# Fitting an antibody to a surface of glycine loops and aspartates

How does an antibody grip a surface with so few large side chains to hold? This site, on a polymer-forming cytoskeletal protein from Paenibacillaceae, consists of short strands and glycine-rich loops dotted with aspartates. It offers mostly backbone and negative charge, and burying either costs hydrogen bonds to water.

The target: MNTIIINGQRITVSGNNVSIVGNCVMVDGQTVTSGLSGTVHVQFEGDLSSLRTDGNVTVHGNVHGNVDAGGSVTCEQVGQNVDAGGSVACNDVQGNVDAGGSVRCGNIQGNIDAGGSIRHQ

The starting antibody Fv: VH: QVQLVQSGAEVKKPGSSVKVSCKASGGTFNNHAFSWVRQAPGQGLEWMGGIDPEDGTTNYAQKFQGRVTITADESTSTAYMELSSLRSEDTAVYYCARGPPFTGSTALAYWGRGTLVTVSS VL: DIQMTQSPSTLSASVGDRVTITCRASEGNNNPVAWYQQKPGKAPKLLIYKDSNLQSGVPSRFSGSRSGTEFTLTISSLQPDDFATYYCQQRYNGVFTFGGGTKVEIK

Predicted complex (target, then binder):
């Protein structure tokens, strides 16, 4: 059992794969909260395994796997790829970064492709 | 859900400019980059450029560099494409487009209906 | 900028045929390819993104694959609704490049 914080709301969950569809958040396929709007802020007691959203997301922490977003992504470290329809602001990324907008990251081990400006270490 | 509504058809004389608008609804305006794609009669698709509405960064295809200006106005949720020094070869349908809902940086899922611009003397 | 070379430019086929359309990038890269369908007077419709993923609402008779710099769109059993022009596309270094198109016509 782990604690996830979604827009300030503390929730006990048994998984670490987050999916956000419209106004609903699911963890490992189970709806844990709904009625959200705007950028969804996620904080997890450990590292997330994956994150998938159709909107904007800010993760206050790390993701082992991929981060896939229809909108913009803000995150700390990402263990695999980041794919966003908007801008990407992350620390280090071990995989590729693809953004419809701008990229501002630390070290990126893979390839970078953006529709906007690119800044990285 | 996301809808892109473009301005109406225009007839222009050679040497003039045209400015086509694309109003977004059903989503957050600045969470995806906008692309402009044109298609001359009987011809293929040709990407002109795009804009990241979050920071205003633009990127233009080499062919259109110097003639195209793409802008965005967040207050009206509208992107614009202006093409100057029009020639008969610029007669085309002009589309605006955005990426898919979950992962959109590399493909274009939402398209406007297109704006026919006819350049004739 | 890369170039996307698409073949054939025109293809005649009958309902029920297996149709294969090929696209080749001018430079090797790992960037994903998308496929679009366009009917006369209509905007393009996204079919496939990231090489092989079906866009929501696209019939399962459509599939995409990749081998190096060569990309393939397959229609397993052509239907009357599938007579259209098809385009491949890749984004590379921030630039979207479309293939020249393949018109699929009734034989």
């Amino acid at each position: 059992m782990n604690t996830i914080i979604i827009n300030g709301q503390r929730i006990t969950v048994s998984g670490n794969n987050v999916s956000i569809v419209g106004n609903c958040v699911m963890v490992d396929g189970q709806t844990v909260t709904s009625g959200l709007s705007g950028t969804v802020h996620v904080q997890f007691e450990g590292d997330l395994s994956s994150l998938r959203t159709d909107g904007n997301v800010t993760v206050h922490g790390n993701v082992h796997g991929n981060v896939d977003a229809g909108g913009s992504v803000t995150c700390e470290q990402v263990g695999q790829n980041v794919d966003a329809g908007g801008s990407v602001a992350c620390n280090d990324v071990q995989g590729n970064v693809d953004a419809g907008g701008s990229v501002r990251c630390g070290n990126i081990q893979g390839n970078i492709d953006a529709g906007g400006s690119i800044r990285h270490q | 859900q996301v809808q892109l509504v473009q301005s109406g058809a225009e007839v222009k004389k050679p040497g003039s400019s045209v400015k086509v608008s694309c109003k977004a609804s059903g989503g957050t305006f600045n969470n995806h980059a906008f692309s402009w794609v044109r298609q001359a009669p009987g011809q293929g698709l040709e990407w002109m450029g795009g804009i990241d509405p979050e920071d205003g960064t633009t990127n233009y295809a080499q062919k259109f560099q110097g003639r195209v200006t793409i802008t965005a106005d967040e207050s009206t949720s509208t992107a614009y494409m202006e093409l100057s020094s029009l020639r008969s070869e610029d007669t085309a349908v002009y589309y605006c487009a955005r990426g898919p809902p979950f992962t959109g940086s590399t493909a274009l899922a939402y398209w406007g209906r297109g704006t026919l611009v006819t350049v004739s003397s | 900028d890369i170039q996307m070379t698409q073949s054939p430019s025109t293809l005649s086929a009958s309902v029920g045929d297996r149709v294969t359309i090929t696209c080749r990038a001018s430079e090797g890269n790992n960037n994903p390819v998308a496929w679009y369908q366009q009917k006369p007077g209509k905007a393009p419709k996204l079919l496939i993104y990231k090489d092989s993923n079906l866009q929501s609402g696209v019939p399962s008779r459509f599939s995409g694959s990749r081998s190096g710099t060569e990309f393939t769109l397959t229609i397993s059993s052509l239907q009357p609704d599938d007579f259209a022009t098809y385009y491949c596309q890749q984004r590379y270094n921030g630039v979207f490049t479309f293939g020249g198109g393949t018109k699929v016509e009734i034989k």

Every structure and effect here comes from a model's prediction of the interface, not from an experiment. Numbering runs sequentially along each chain, without an antibody scheme. Each mutant is built on and compared with the reference, the best design so far.

## Heavy-chain F102I and T103G, light-chain N30H

Is this mutant likely to gain or lose affinity? It is predicted to gain a great deal, and becomes the reference.

In CDR-H3, Ile102 keeps phenylalanine's packing against target Arg52, Thr53 and Asp54. Gly103 gives up threonine's hydrogen bond to target Asp83 but takes over the backbone bond to target Ala69, while the backbone of heavy-chain Gly104 and Ser105 engages Asp83. Light-chain His30 rests against target Asn111. Glycine's flexibility may help the loop settle, though no change is tested alone.

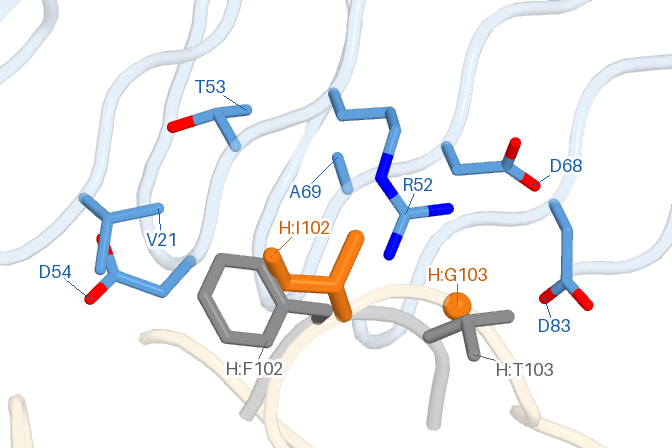
Heavy-chain F102I and T103G near target Arg52, Ala69 and Asp83, with old side chains gray, new ones orange and the target blue. Throughout, dashed lines are the polar contacts of just the one model drawn; a bond that most other predictions lack is treated as absent in the text.

## Heavy-chain D52E, P101S and S105G

How do these changes alter the modelled interaction? They diminish it sharply.

The longer Glu52, in CDR-H2, shifts from target Gly101 to Gly86 and Gly100. Ser101 makes as little contact as proline did. Gly105 loses both side-chain and backbone hydrogen bonds to target Asp83, plausibly leaving that charge poorly satisfied.

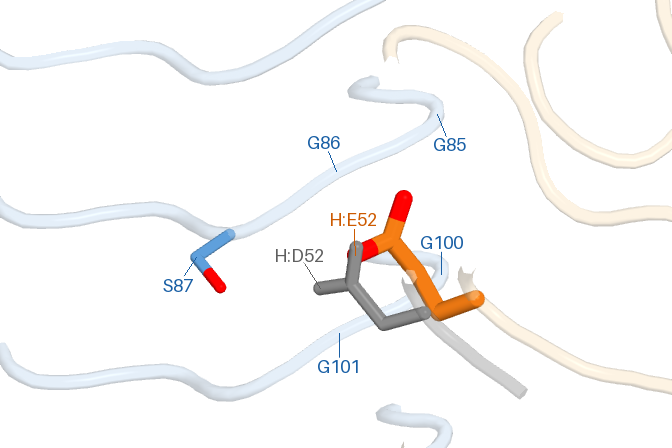
Heavy-chain D52E beside target Gly86, Gly100 and Gly101.

## Heavy-chain P101T and G103S, light-chain R91K

Does this mutant improve complementarity? No, predicted binding is far worse.

The model cannot place the antibody reliably, so the new contacts are unknown. In the reference, Gly103 bonds to target Ala69, while Arg91 in CDR-L3 pairs with target Asp113 and bonds to nearby backbone. Lysine keeps the charge but may lack the spread of donors needed for both jobs.

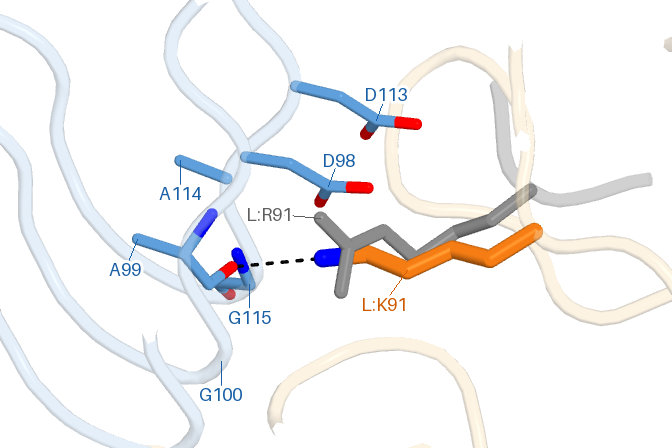
Light-chain R91K near target Asp98, Ala99 and Asp113.

## Heavy-chain N31A and H32Q

How does predicted affinity compare with the reference? This mutant outperforms it and takes its place.

In CDR-H1, Ala31 surrenders asparagine's hydrogen bonds to target Asp54 and Gly71. However, Gln32 and heavy-chain Pro101 gain backbone bonds to target Gly70, and heavy-chain Ser105 gains a bond to the backbone of target Ala84. Closer backbone pairing may outweigh the losses.

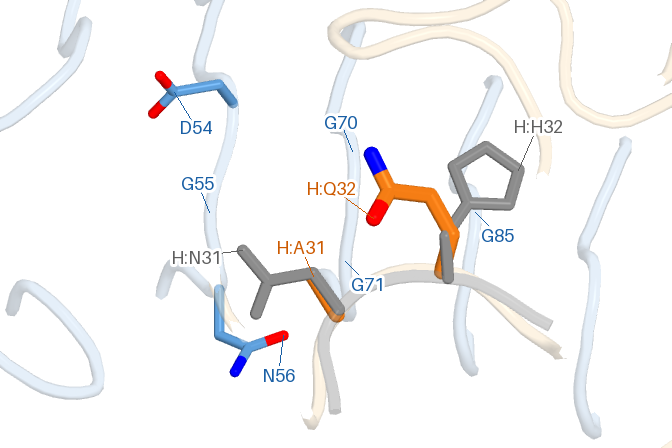
Heavy-chain N31A and H32Q near target Asp54, Gly70 and Gly71.

## Heavy-chain A33L and S105N, light-chain N31V

Do these changes enhance binding? No, they are predicted to reduce it greatly.

Asn105 retains serine's hydrogen bonds, but Leu33 loses alanine's backbone bond to target Gly85, and Val31 cannot keep asparagine's bond to target Asn111. Heavy-chain Gly103 also lets go of target Ala69. Added bulk may be prying the backbones apart.

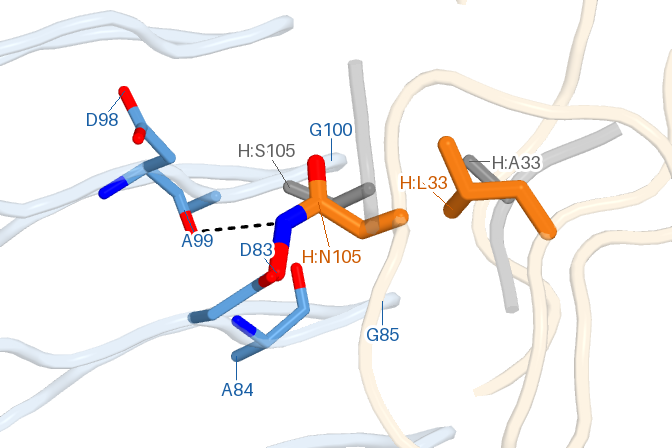
Heavy-chain S105N and A33L near target Asp83, Gly85 and Gly100.

## Heavy-chain Q32V and S105D, light-chain R91H

Is binding preserved? No, the prediction is far weaker.

No dependable complex emerges. The changes replace residues that bond to target Gly70, Asp83 and Asp113, respectively. Adding an acid and removing a positive charge probably suits this acidic surface poorly.

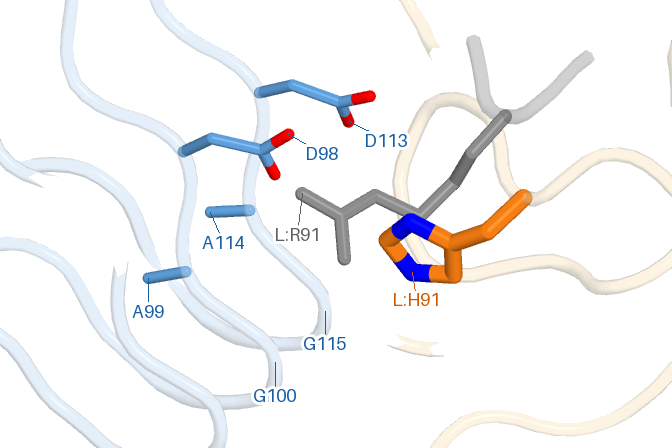
Light-chain R91H near target Asp98 and Asp113.

## Heavy-chain F29K, A31D and I102M

Should we expect affinity to rise or fall? It is predicted to rise, making this the new reference.

Asp31 hydrogen-bonds to target Asn56, which alanine only brushed, and heavy-chain Thr28 and Asn30 gain bonds to target Asp54. Flexible Met102 trades contact with target Asp68 for Val21, a rare hydrophobic foothold. Lys29 makes no lasting contact. The credit belongs to the set.

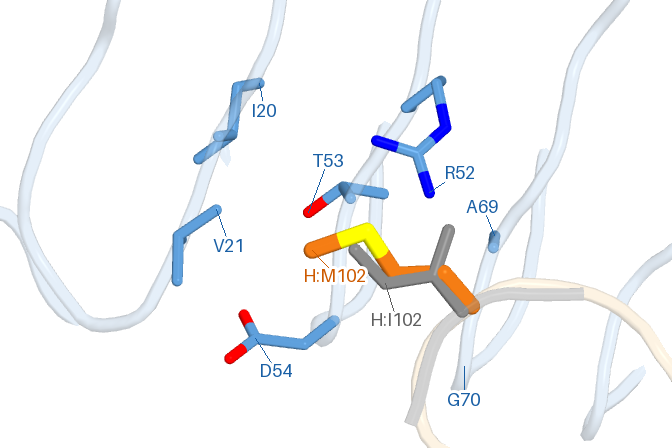
Heavy-chain I102M beside target Val21, Arg52, Thr53 and Asp54.

## Heavy-chain D55S, N59V and P101F

What happens to the interaction? The model finds it diminished.

Val59 gains packing against target Gly115, and Phe101 against target Asp54 while keeping the backbone bond to Gly70. But the shorter Ser55 loses aspartate's hydrogen bond to target Ser102, and heavy-chain Asp52 loses its bond to the same residue. The new packing apparently does not compensate.

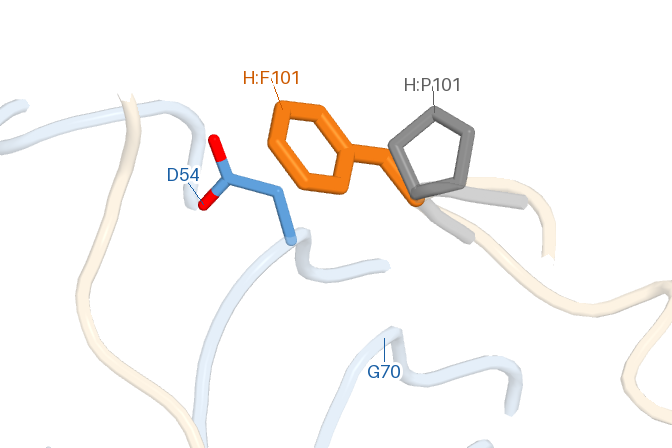
Heavy-chain P101F near target Asp54 and Gly70.

## Heavy-chain D55P, light-chain Y92K and N93T

Is the fit any better here? No, predicted binding worsens.

Lys92, like tyrosine, only grazes target Asp113, and Thr93 keeps the backbone bond to it. Pro55 loses the bond to target Ser102, and heavy-chain Asp52 replaces Glu54 as the partner of target Ser87. Disruption of CDR-H2 seems the likelier cause.

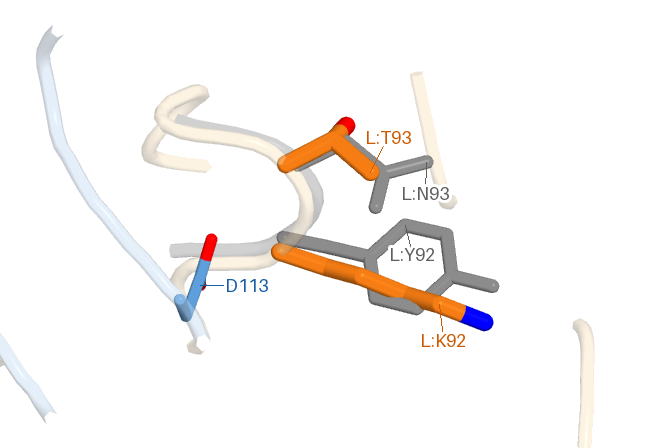
Light-chain N93T and Y92K beside target Asp113.

## Heavy-chain D55I and P100Y

Where does this mutant stand against the reference? Its predicted affinity falls short.

Ile55 cannot accept a hydrogen bond from target Ser102, and Tyr100 merely skims target Gly70, as proline did. Farther away, light-chain Arg91 loses its salt bridge to target Asp98. Larger side chains buy little contact here.

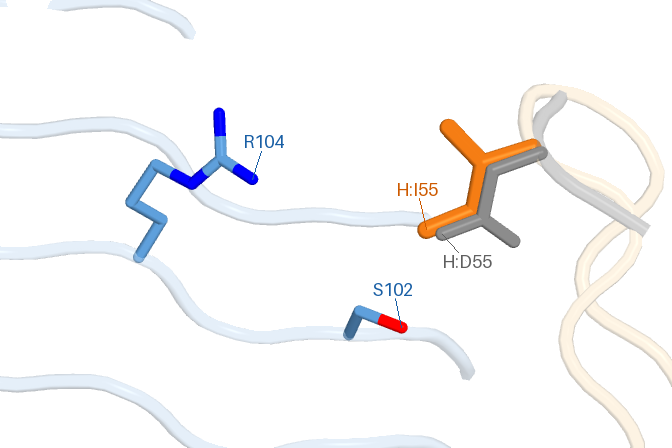
Heavy-chain D55I near target Ser102 and Arg104.

## Heavy-chain D55G, P100S and S105G

Does this combination strengthen binding? No, it is expected to weaken it.

Gly55 drops the bond to target Ser102, and Gly105 drops those to target Asp83 and Ala84. Ser100 stays at the margin of the interface. Two polar anchors disappear together, and either could account for the decline.

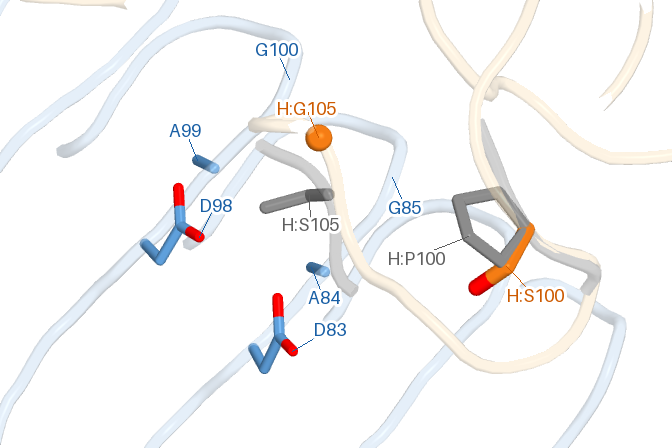
Heavy-chain S105G and P100S, with target Asp83, Ala84 and Asp98.

## Heavy-chain N30K, D31N and T57A

Does binding survive these changes? Yes, predicted binding is essentially preserved, and the reference stays.

Lys30 keeps the bond to the backbone of target Asp54, and Ala57 still lies against target Gly116. Asn31 bonds to target Asn56 through its backbone only. These side chains seem replaceable, as other bonds, including heavy-chain Gln32's to target Gly70, also lapse without evident cost.

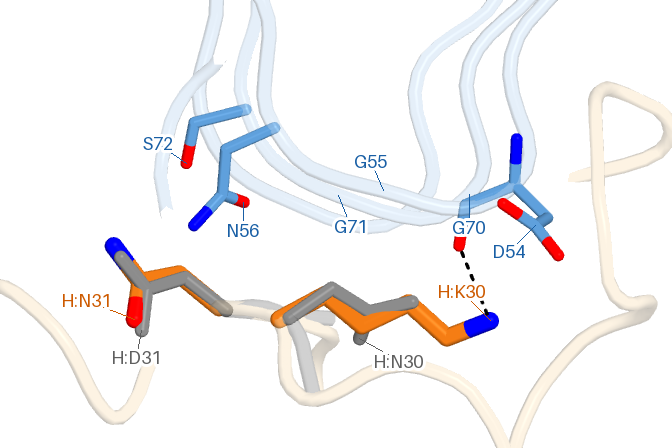
Heavy-chain N30K and D31N near target Asp54, Gly55 and Asn56.

## Heavy-chain D31E, D52N and S105D

Is a gain or a loss of affinity more likely? A large loss is predicted.

Glu31 loses the bonds to target Asn56, and Asn52 loses its hold on target Gly101 and Ser102. Asp105 abandons serine's bonds to target Asp83 and Ala84, perhaps repelled by the nearby aspartates.

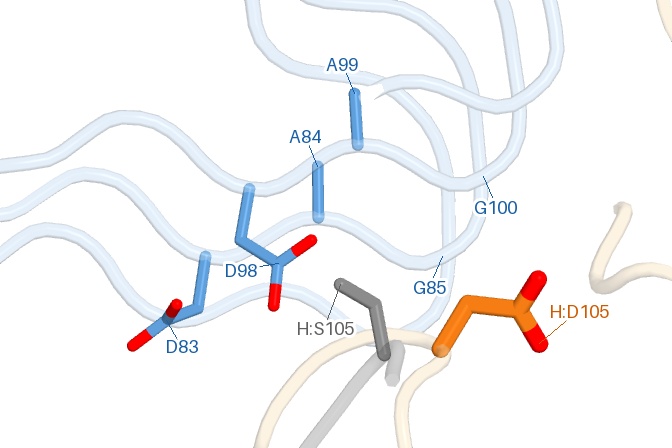
Heavy-chain S105D near target Asp83, Asp98 and Gly100.

## Heavy-chain P101A, G103W and S105I

How does the interaction respond? In the model, it is severely diminished.

The antibody finds no convincing position. In the reference, these residues bond to target Gly70, Ala69 and Asp83, respectively. Tryptophan and isoleucine may be too bulky for such a close approach, and isoleucine lacks serine's hydroxyl.

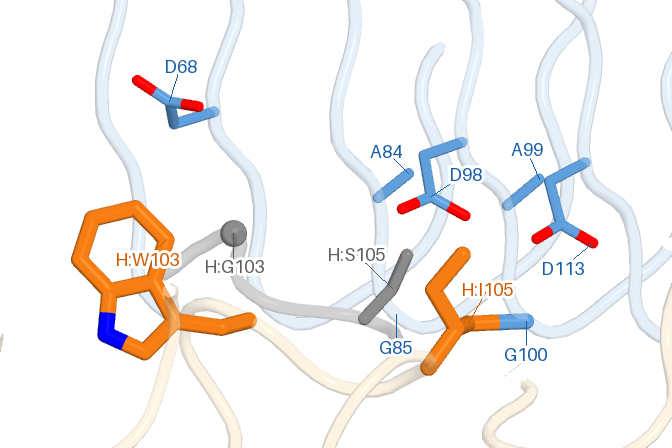
Heavy-chain S105I and G103W near target Asp68, Ala84 and Asp98.

## Heavy-chain P101L, light-chain H30L

Do these changes improve complementarity? No, predicted binding is about unchanged, so the reference remains.

Leu101 keeps the bond to target Gly70, which uses the backbone and evidently does not require proline. Light-chain Leu30, like histidine in the reference, makes only glancing contact with target Asn111.

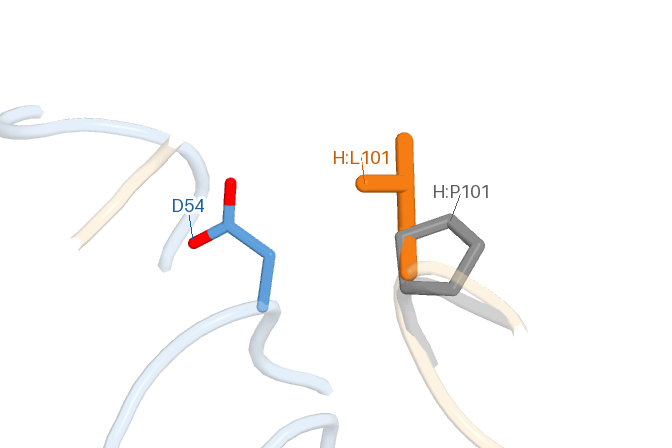
Heavy-chain P101L beside target Asp54.

## Heavy-chain D52T, light-chain R91H

How does this mutant's predicted affinity compare? It falls far short of the reference.

Thr52 exchanges the bond to target Ser102 for bonds to the backbone of target Gly100 and Gly101. His91 still touches target Asp113, but the salt bridges to Asp98 and Asp113 and the bonds to target backbone vanish. Shorter and mostly neutral, histidine is the likelier source of the loss.

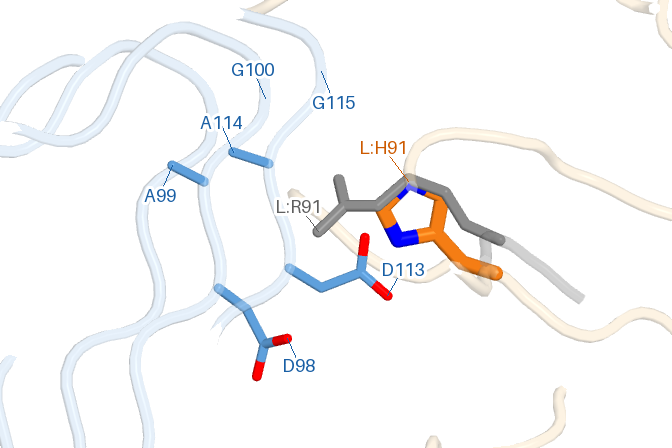
Light-chain R91H near target Asp98, Ala99 and Asp113.

## What the target wants

The best design carries heavy-chain F29K, N31D, H32Q, F102M and T103G with light-chain N30H. It is predicted to bind far better than the start, with a confidently modelled interface.

Its sequence: VH: QVQLVQSGAEVKKPGSSVKVSCKASGGTKNDQAFSWVRQAPGQGLEWMGGIDPEDGTTNYAQKFQGRVTITADESTSTAYMELSSLRSEDTAVYYCARGPPMGGSTALAYWGRGTLVTVSS VL: DIQMTQSPSTLSASVGDRVTITCRASEGNHNPVAWYQQKPGKAPKLLIYKDSNLQSGVPSRFSGSRSGTEFTLTISSLQPDDFATYYCQQRYNGVFTFGGGTKVEIK

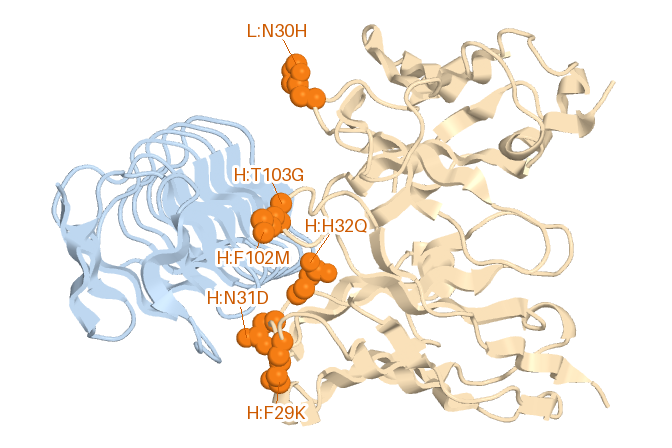
The final complex, with the target pale blue, the antibody pale orange and side chains that differ from the start as orange spheres.

The predictions favor close backbone pairing, with small heavy-chain Ala33 and Gly103 against target Gly85 and Ala69, and heavy-chain Gln32 against target Gly70. Heavy-chain position 102 suits a hydrophobic side chain such as methionine, lying across target Val21 and Arg52 to Asp54.

They also favor precise polar partners: light-chain Arg91 bridging target Asp98 and Asp113, heavy-chain Ser105 and light-chain Lys50 meeting target Asp83, and heavy-chain Asp52 and Asp55 holding target Ser102. Every mutant replacing Arg91, Ser105, Asp52 or Asp55 fares worse, though always alongside other changes.

Heavy-chain positions 30, 31, 57 and 101 and light-chain position 30 tolerate some variation. What the predictions discourage is bulk where backbones meet, an acid at heavy-chain 105, and trading the polar anchors for extra packing.